Biochemist: The target is the motility quorum-sensing regulator/GCU-specific mRNA interferase toxin from a Rhizobium species.

Target sequence: MEKQRPTYDLEAIKLALGSVGTLAMTTSALRDALALGFDRGGIVETIAGMDRRMFYKSMTTFADHRVWQDVYHVPARGMVLYVKFQADVVTEFTVMAFKEK

Starting nanobody, numbered sequentially along the chain: DVQLQASGGGSVQAGGSLRLSCVASQNISSKIVMGWYRQVPGSQRERVALISDGRTIYAGSVEGRFTISRDNAKNSIYLQMNNLKPEDSAVYYCRAALRGSYWGQGTQVTVSS

Co-folded model of the target and the binder:
Amino acid sequence: MEKQRPTYDLEAIKLALGSVGTLAMTTSALRDALALGFDRGGIVETIAGMDRRMFYKSMTTFADHRVWQDVYHVPARGMVLYVKFQADVVTEFTVMAFKEK
Amino acid sequence: DVQLQASGGGSVQAGGSLRLSCVASQNISSKIVMGWYRQVPGSQRERVALISDGRTIYAGSVEGRFTISRDNAKNSIYLQMNNLKPEDSAVYYCRAALRGSYWGQGTQVTVSS
Repeated sequence: MEKQRPTYDLEAIKLALGSVGTLAMTTSALRDALALGFDRGGIVETIAGMDRRMFYKSMTTFADHRVWQDVYHVPARGMVLYVKFQADVVTEFTVMAFKEK
Repeated sequence: DVQLQASGGGSVQAGGSLRLSCVASQNISSKIVMGWYRQVPGSQRERVALISDGRTIYAGSVEGRFTISRDNAKNSIYLQMNNLKPEDSAVYYCRAALRGSYWGQGTQVTVSS
């Protein structure tokens, strides 16, 4: 399922992922970010500069229609990034993707 | 599913104080963002205060007057609201980073001149 309205408050995401010590990412998202030249500090800085106008879409996962992921298109370092976030009842906000669009 | 119950609203004269409470039905990690939002009828809900792992942010209109805090042992967050103004009148909701757009019931705060 898809919608054109964010599931999560971006300011809540920025608060949760606001330091290297609190940054939560999947292994694949971190690998892709590192390959683009972003270390953990650079990822945090990129997230801190995000704006609601960068929102692209919200969508459910294939495996669970109750889990929503918010997708942003984020200009950074001369490219446009595909950045995706998820949270649920028992997990904190996690960067699910951080790659070139 | 986790349920959030907000309470502590009421009527108070301008300049007064109230303390709102929000209790979660089960343990929520201190790293999960929790917070307070408010809504005046006919308007969109606005963010008032957020807390995550000891870090906080506030709406500019309440900074210096409101304080969010968290008691993990009680699965609760609080909003201490000082120097209340009529423009603070609203239904206050608490929220955690939960699936979907569930808000639950809020607690009414009414500030009279």

Structural biologist: All structures and mutation effects here are computed predictions, not measurements.

Biochemist: The first step changes the binder from L to F at position 50, in CDR2, where leucine rests against the target's A12. What happens?

Structural biologist: Predicted binding is reduced, and no reliable pose emerges. The ring may be too bulky to sit against that helix. We keep the starting design.

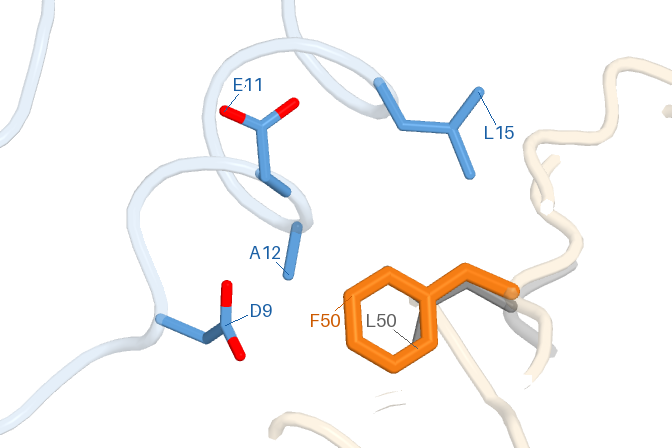
L to F at position 50 near target D9, E11, A12 and L15, with the old side chain gray, the new one orange and target residues blue. Each close-up shows one of several predicted models, with close polar atoms joined by dashes; the text counts only contacts that most of the models share.

Biochemist: Next come two CDR1 mutations, K to Y at position 31 and V to L at position 33. K31 touches target E92, while V33 touches A12, A16 and F93.

Structural biologist: The pair scores far below the start, with no dependable placement. Losing a positive charge near E92 could matter, as could crowding at 33, but the two cannot be separated.

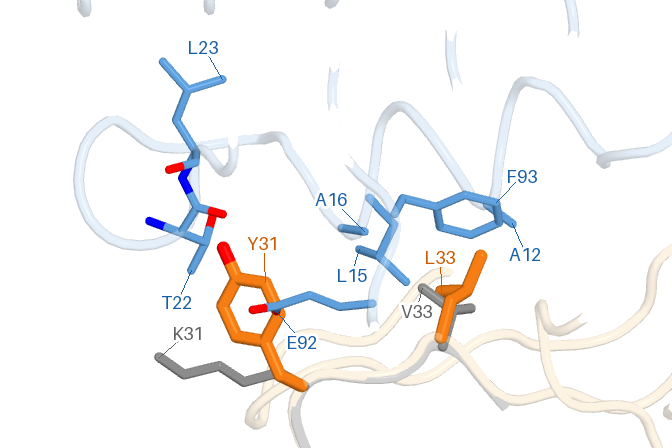
K to Y at position 31 and V to L at position 33, overlaid on the earlier pose near target A12, A16, E92 and F93.

Biochemist: In CDR3, what about A to Q at position 97 with L to A at position 98? A97 contacts target F93, and L98 contacts V89.

Structural biologist: That gives a large predicted gain and becomes the current lead. Q97 hydrogen-bonds to the target's D9 backbone and packs against D9, A12 and F93, while A98 meets D88 and V89. Binder R99 gains a backbone hydrogen bond to target Y8, though binder V2 and I32 give up some contacts. The loop may seat better, but neither mutation can take sole credit.

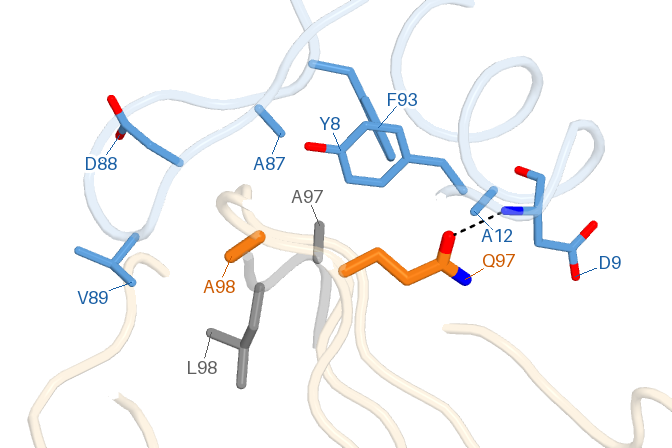
A to Q at position 97 and L to A at position 98, with target D9, A12, D88, V89 and F93.

Biochemist: Now R to D at position 99. This arginine lies against target V67, D88 and the similarly charged R66, and makes backbone hydrogen bonds with Y8, W68 and A87.

Structural biologist: Predicted binding falls sharply, and the pose becomes uncertain. Aspartate might seem to suit R66, but it would probably repel D88 and lacks arginine's long packing surface.

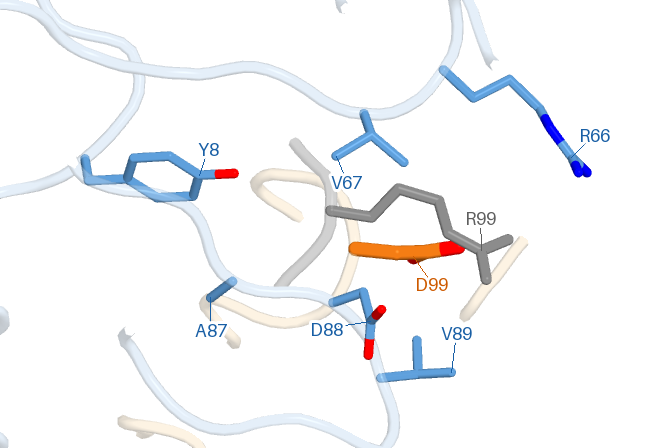
R to D at position 99, overlaid on the earlier pose near target R66, V67 and D88.

Biochemist: What of S to I at position 52, in CDR2, plus R to Y at position 95, in CDR3? S52 touches target L15, and R95 hydrogen-bonds to the T7 backbone.

Structural biologist: Together they score far below the current lead. I52 reaches target L15 and A16, but Y95 only grazes D9 and A12. Although new contacts form elsewhere, binder Q97 and R99 lose their hydrogen bonds to D9 and W68. Either mutation might be unsettling CDR3.

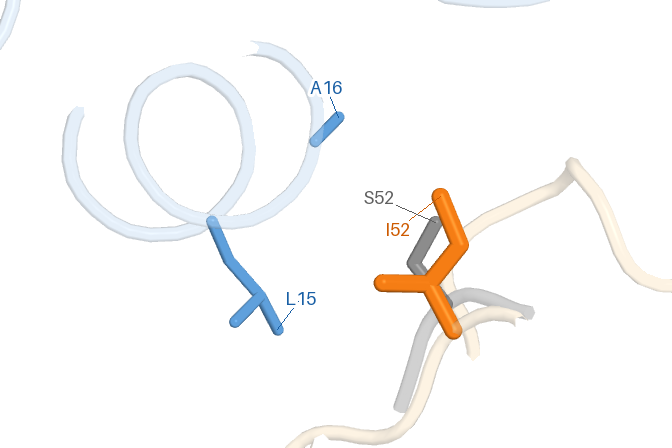
S to I at position 52, with target L15 and A16.

Biochemist: And G to D at position 100? That CDR3 glycine lightly brushes target T7, Y8, R66 and W68.

Structural biologist: It is predicted to diminish binding greatly. D100 only skims R66, binder R95 loses its bond to T7, and binder I32 and L50 each lose a contact. The loop may need glycine's small size or backbone flexibility here.

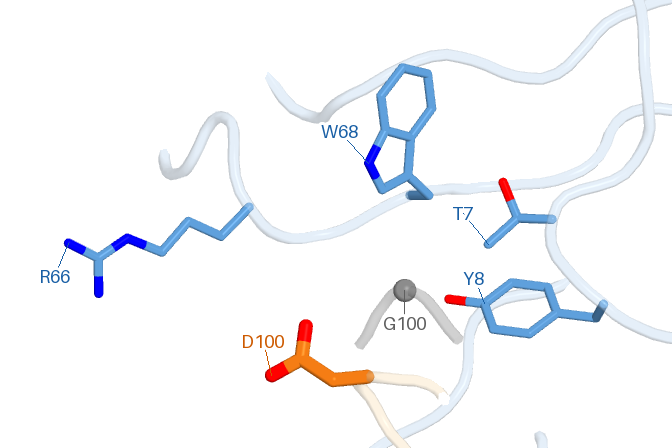
G to D at position 100, with target T7, Y8, R66 and W68.

Biochemist: Then comes A to D at position 98, where the binder's alanine sits against target D88 and V89.

Structural biologist: The predicted loss is large, with no trustworthy pose. A carboxylate would probably be uncomfortable between an acidic residue and a hydrophobic one.

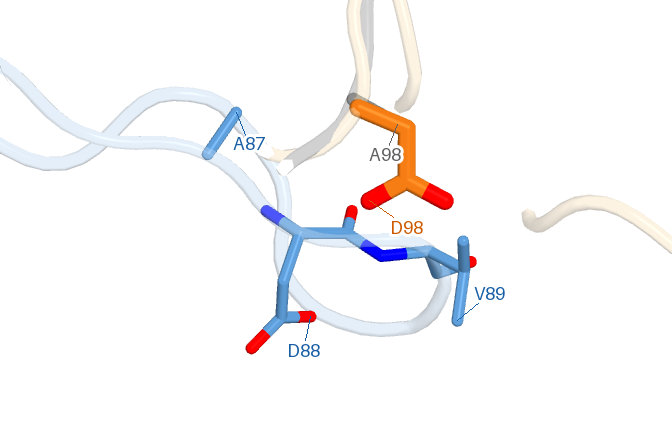
A to D at position 98, overlaid on the earlier pose near target A87, D88 and V89.

Biochemist: How does V to F at position 33 fare? In the current lead, this valine contacts target A12 and F93.

Structural biologist: It scores far below the lead. F33 keeps both partners and adds L15, but CDR2's contacts rearrange: binder L50, S52 and R55 lose target E11, L15 and T22 respectively, while binder I57 picks up E11 and L15. The ring may displace its neighbours, so an added contact need not help.

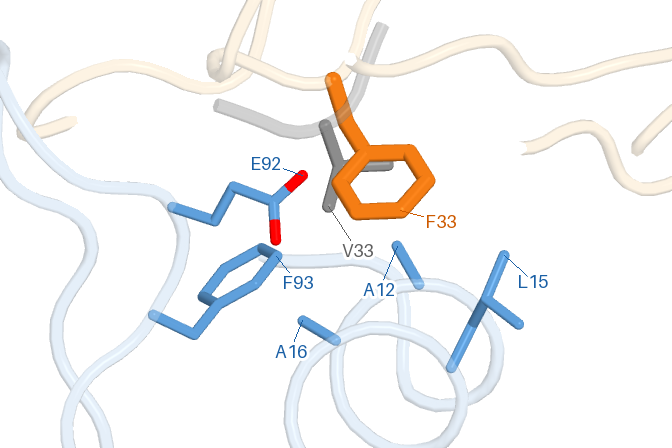
V to F at position 33, with target A12, L15 and F93.

Biochemist: Back at the serine touching target L15, what does S to V at position 52 do?

Structural biologist: Predicted binding is improved, and this becomes the current lead. V52 still meets L15, binder I57 now joins it there, and R55 gains a hydrogen bond to the target's A16 backbone. A compact hydrophobic side chain probably suits that leucine better than a hydroxyl does.

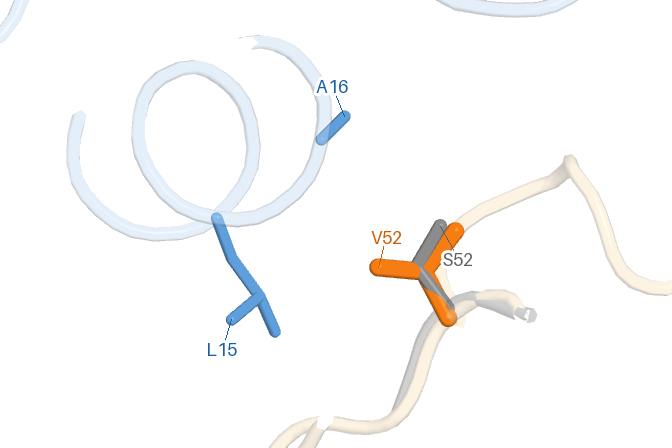
S to V at position 52, with target L15 and A16.

Biochemist: Next is R to F at position 99. Besides its backbone bonds, R99 now forms a salt bridge with target D88 and lies against R66, V67 and V89.

Structural biologist: There is a large predicted loss. F99 packs against V67, D88 and V89 and retains the backbone bonds to Y8 and A87, but the salt bridge and the W68 bond disappear. Taken with the aspartate result, this suggests the site prefers a long, positive side chain despite the nearby R66.

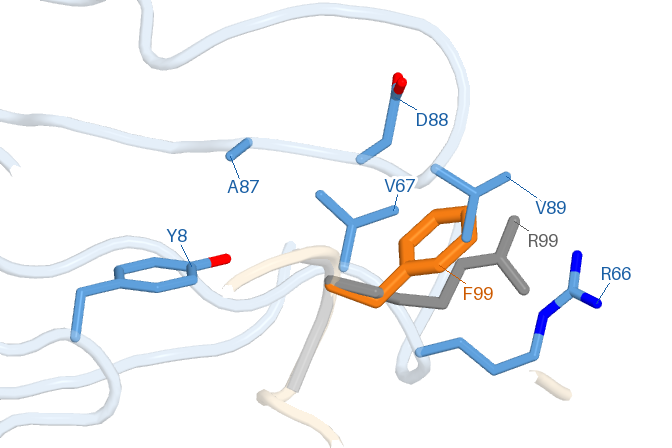
R to F at position 99, with target R66, V67, D88 and V89.

Biochemist: What about Q to W at position 97? The glutamine hydrogen-bonds to the target's D9 backbone and touches A12 and F93.

Structural biologist: Predicted binding is greatly reduced, and the binder finds no convincing placement. Tryptophan is probably too large and rigid to reproduce that bond.

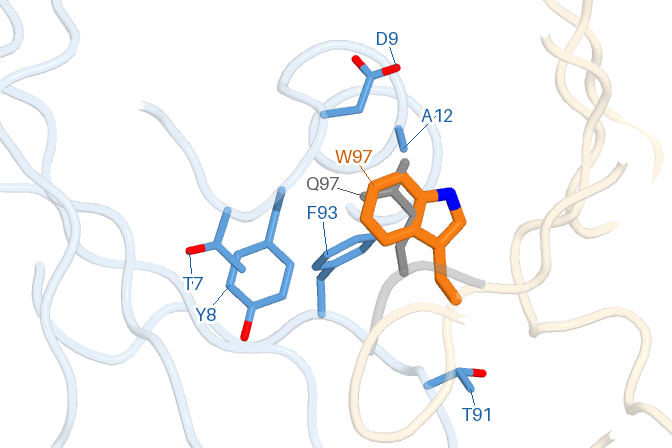
Q to W at position 97, with target D9, A12 and F93.

Biochemist: And A to G at position 98, removing the methyl group that meets target D88 and V89?

Structural biologist: It scores below the current lead. G98 makes only glancing contacts, and binder R99 loses V89. Binder D1 gains a salt bridge to target R66 and V2 reaches V89, but these do not compensate. The methyl probably supplies useful packing or steadies the loop.

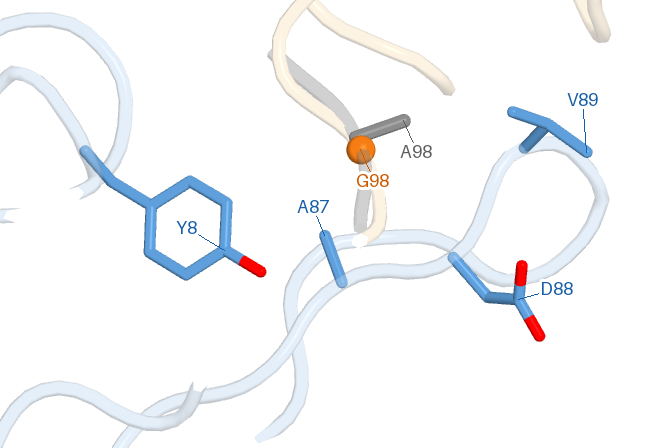
A to G at position 98, with target Y8, A87, D88 and V89.

Biochemist: Now V to R at position 52, replacing the valine against target L15.

Structural biologist: That is predicted to diminish binding substantially. R52 touches L15 and A16 and forms a salt bridge with target E92. However, binder R55 loses its A16 bond and T22 contact, and I57 leaves L15. The long, charged side chain seems to disrupt more than its salt bridge repays.

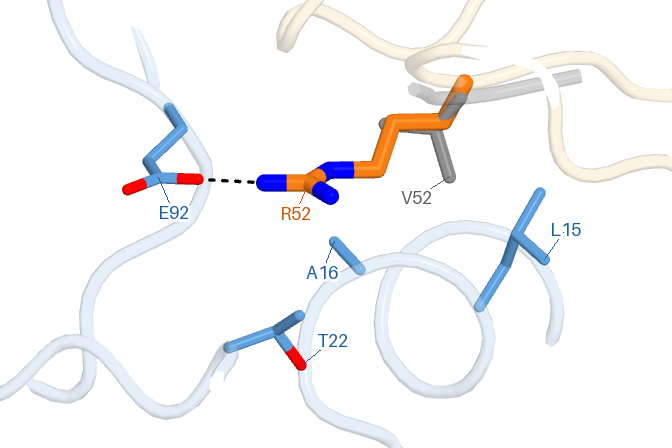
V to R at position 52, with target L15, A16, T22 and E92.

Biochemist: In CDR1, we have Q to I at position 26 and I to W at position 32. Q26 grazes target V89, and I32 packs against it.

Structural biologist: The pair brings a predicted loss. I26 has no consistent partner, while W32 touches V89 and hydrogen-bonds to its backbone. Binder A98 loses D88 and V89, and Q97 trades A12 for Y8. Tryptophan may compete with CDR3 for space, though its effect is not isolated.

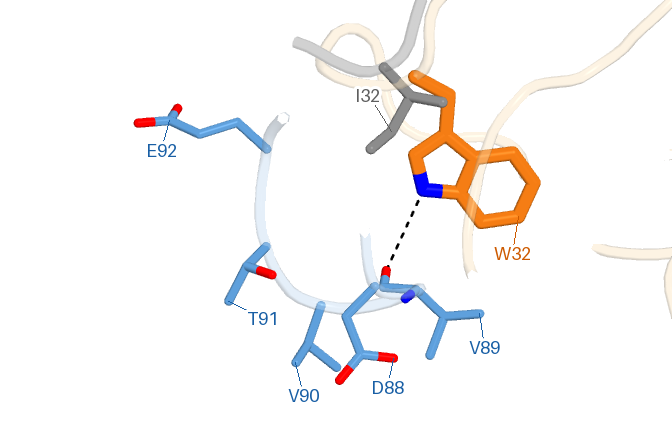
I to W at position 32, with target D88, V89 and T91.

Biochemist: What happens with R to Q at position 95, where the arginine hydrogen-bonds to the target's T7 backbone?

Structural biologist: Predicted binding is essentially unchanged, so the current lead stays. Q95 makes no persistent target contact, which suggests the T7 bond is dispensable. That does not tell us whether the bulkier tyrosine was tolerated in the earlier pair.

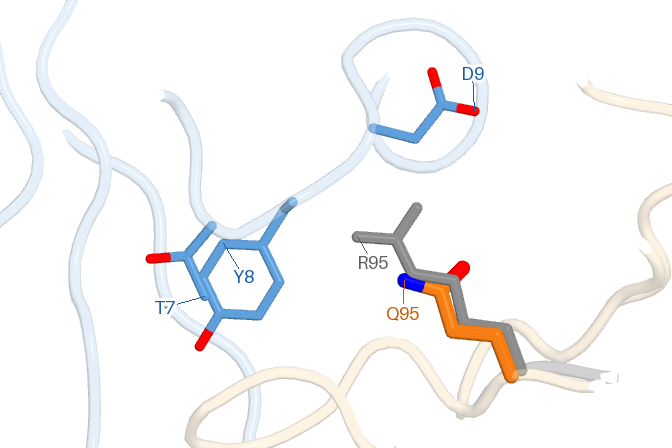
R to Q at position 95, with target T7, Y8 and D9.

Biochemist: Then Q to V at position 97, again replacing the glutamine that bonds to target D9 and touches A12 and F93.

Structural biologist: This scores far below the lead and yields no reliable pose. Valine's side chain cannot make the hydrogen bond. With both a smaller and a larger replacement faring poorly, glutamine's reach and amide group probably matter.

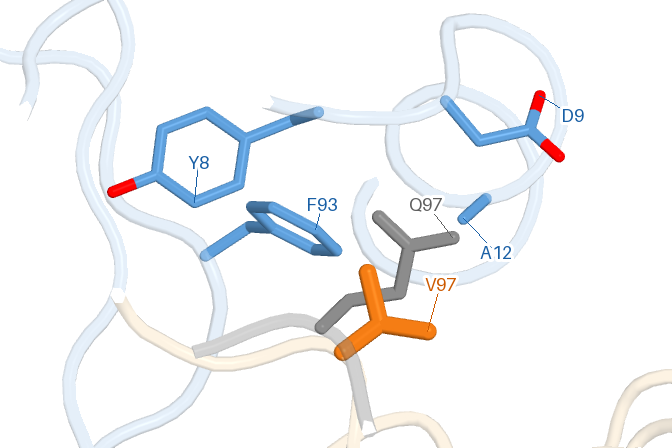
Q to V at position 97, with target D9, A12 and F93.

Biochemist: And I to L at position 57, in CDR2, where isoleucine contacts target L15?

Structural biologist: It is predicted to boost binding and becomes the current lead. L57 keeps the contact, and binder L50 now reaches L15 too. Moving the side chain's branch point may let these hydrophobic residues fit together more closely.

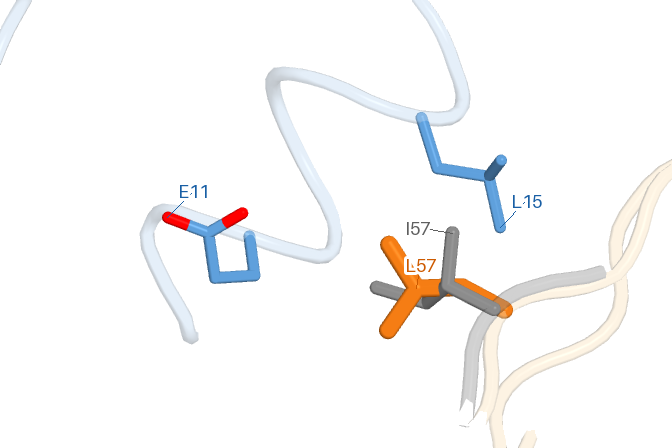
I to L at position 57, with target E11 and L15.

Biochemist: Which design comes out best overall?

Structural biologist: That one, which scores far above the start and has a confidently predicted interface. It carries S to V at position 52, I to L at position 57, A to Q at position 97 and L to A at position 98.

Final sequence: DVQLQASGGGSVQAGGSLRLSCVASQNISSKIVMGWYRQVPGSQRERVALIVDGRTLYAGSVEGRFTISRDNAKNSIYLQMNNLKPEDSAVYYCRAQARGSYWGQGTQVTVSS

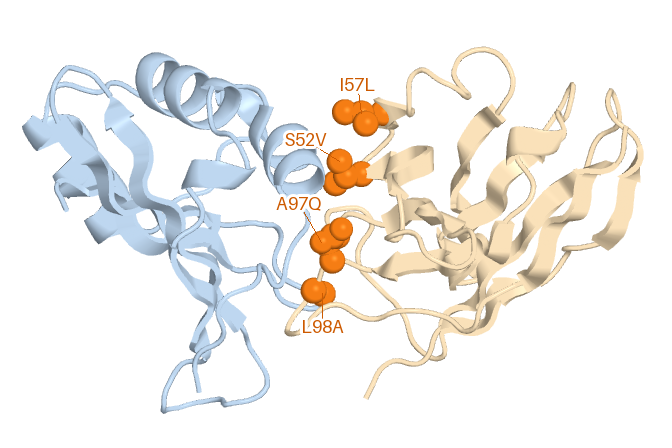
The final complex, with the target pale blue, the binder pale orange and side chains that differ from the start as orange spheres.

Biochemist: So what does this target want from a binder?

Structural biologist: Against the target helix bearing A12 and L15, the predictions favor modest aliphatic side chains: binder V33, L50, V52 and L57. Nearby, binder R55 bonds to the L15 and A16 backbone, and framework Y37 and R47 engage target D9, although those three are never varied.

In CDR3, they favor glutamine at 97 to reach the D9 backbone, alanine at 98 against D88 and V89, arginine at 99 for the D88 salt bridge alongside its backbone bonds, and glycine at 100. Position 95 accepts arginine or glutamine.

They argue against aspartate at 98, 99 or 100, aromatic rings at 33, 50, 97 or 99, arginine at 52, valine at 97 and glycine at 98. A new contact often fails to improve predicted binding when neighbouring residues lose theirs.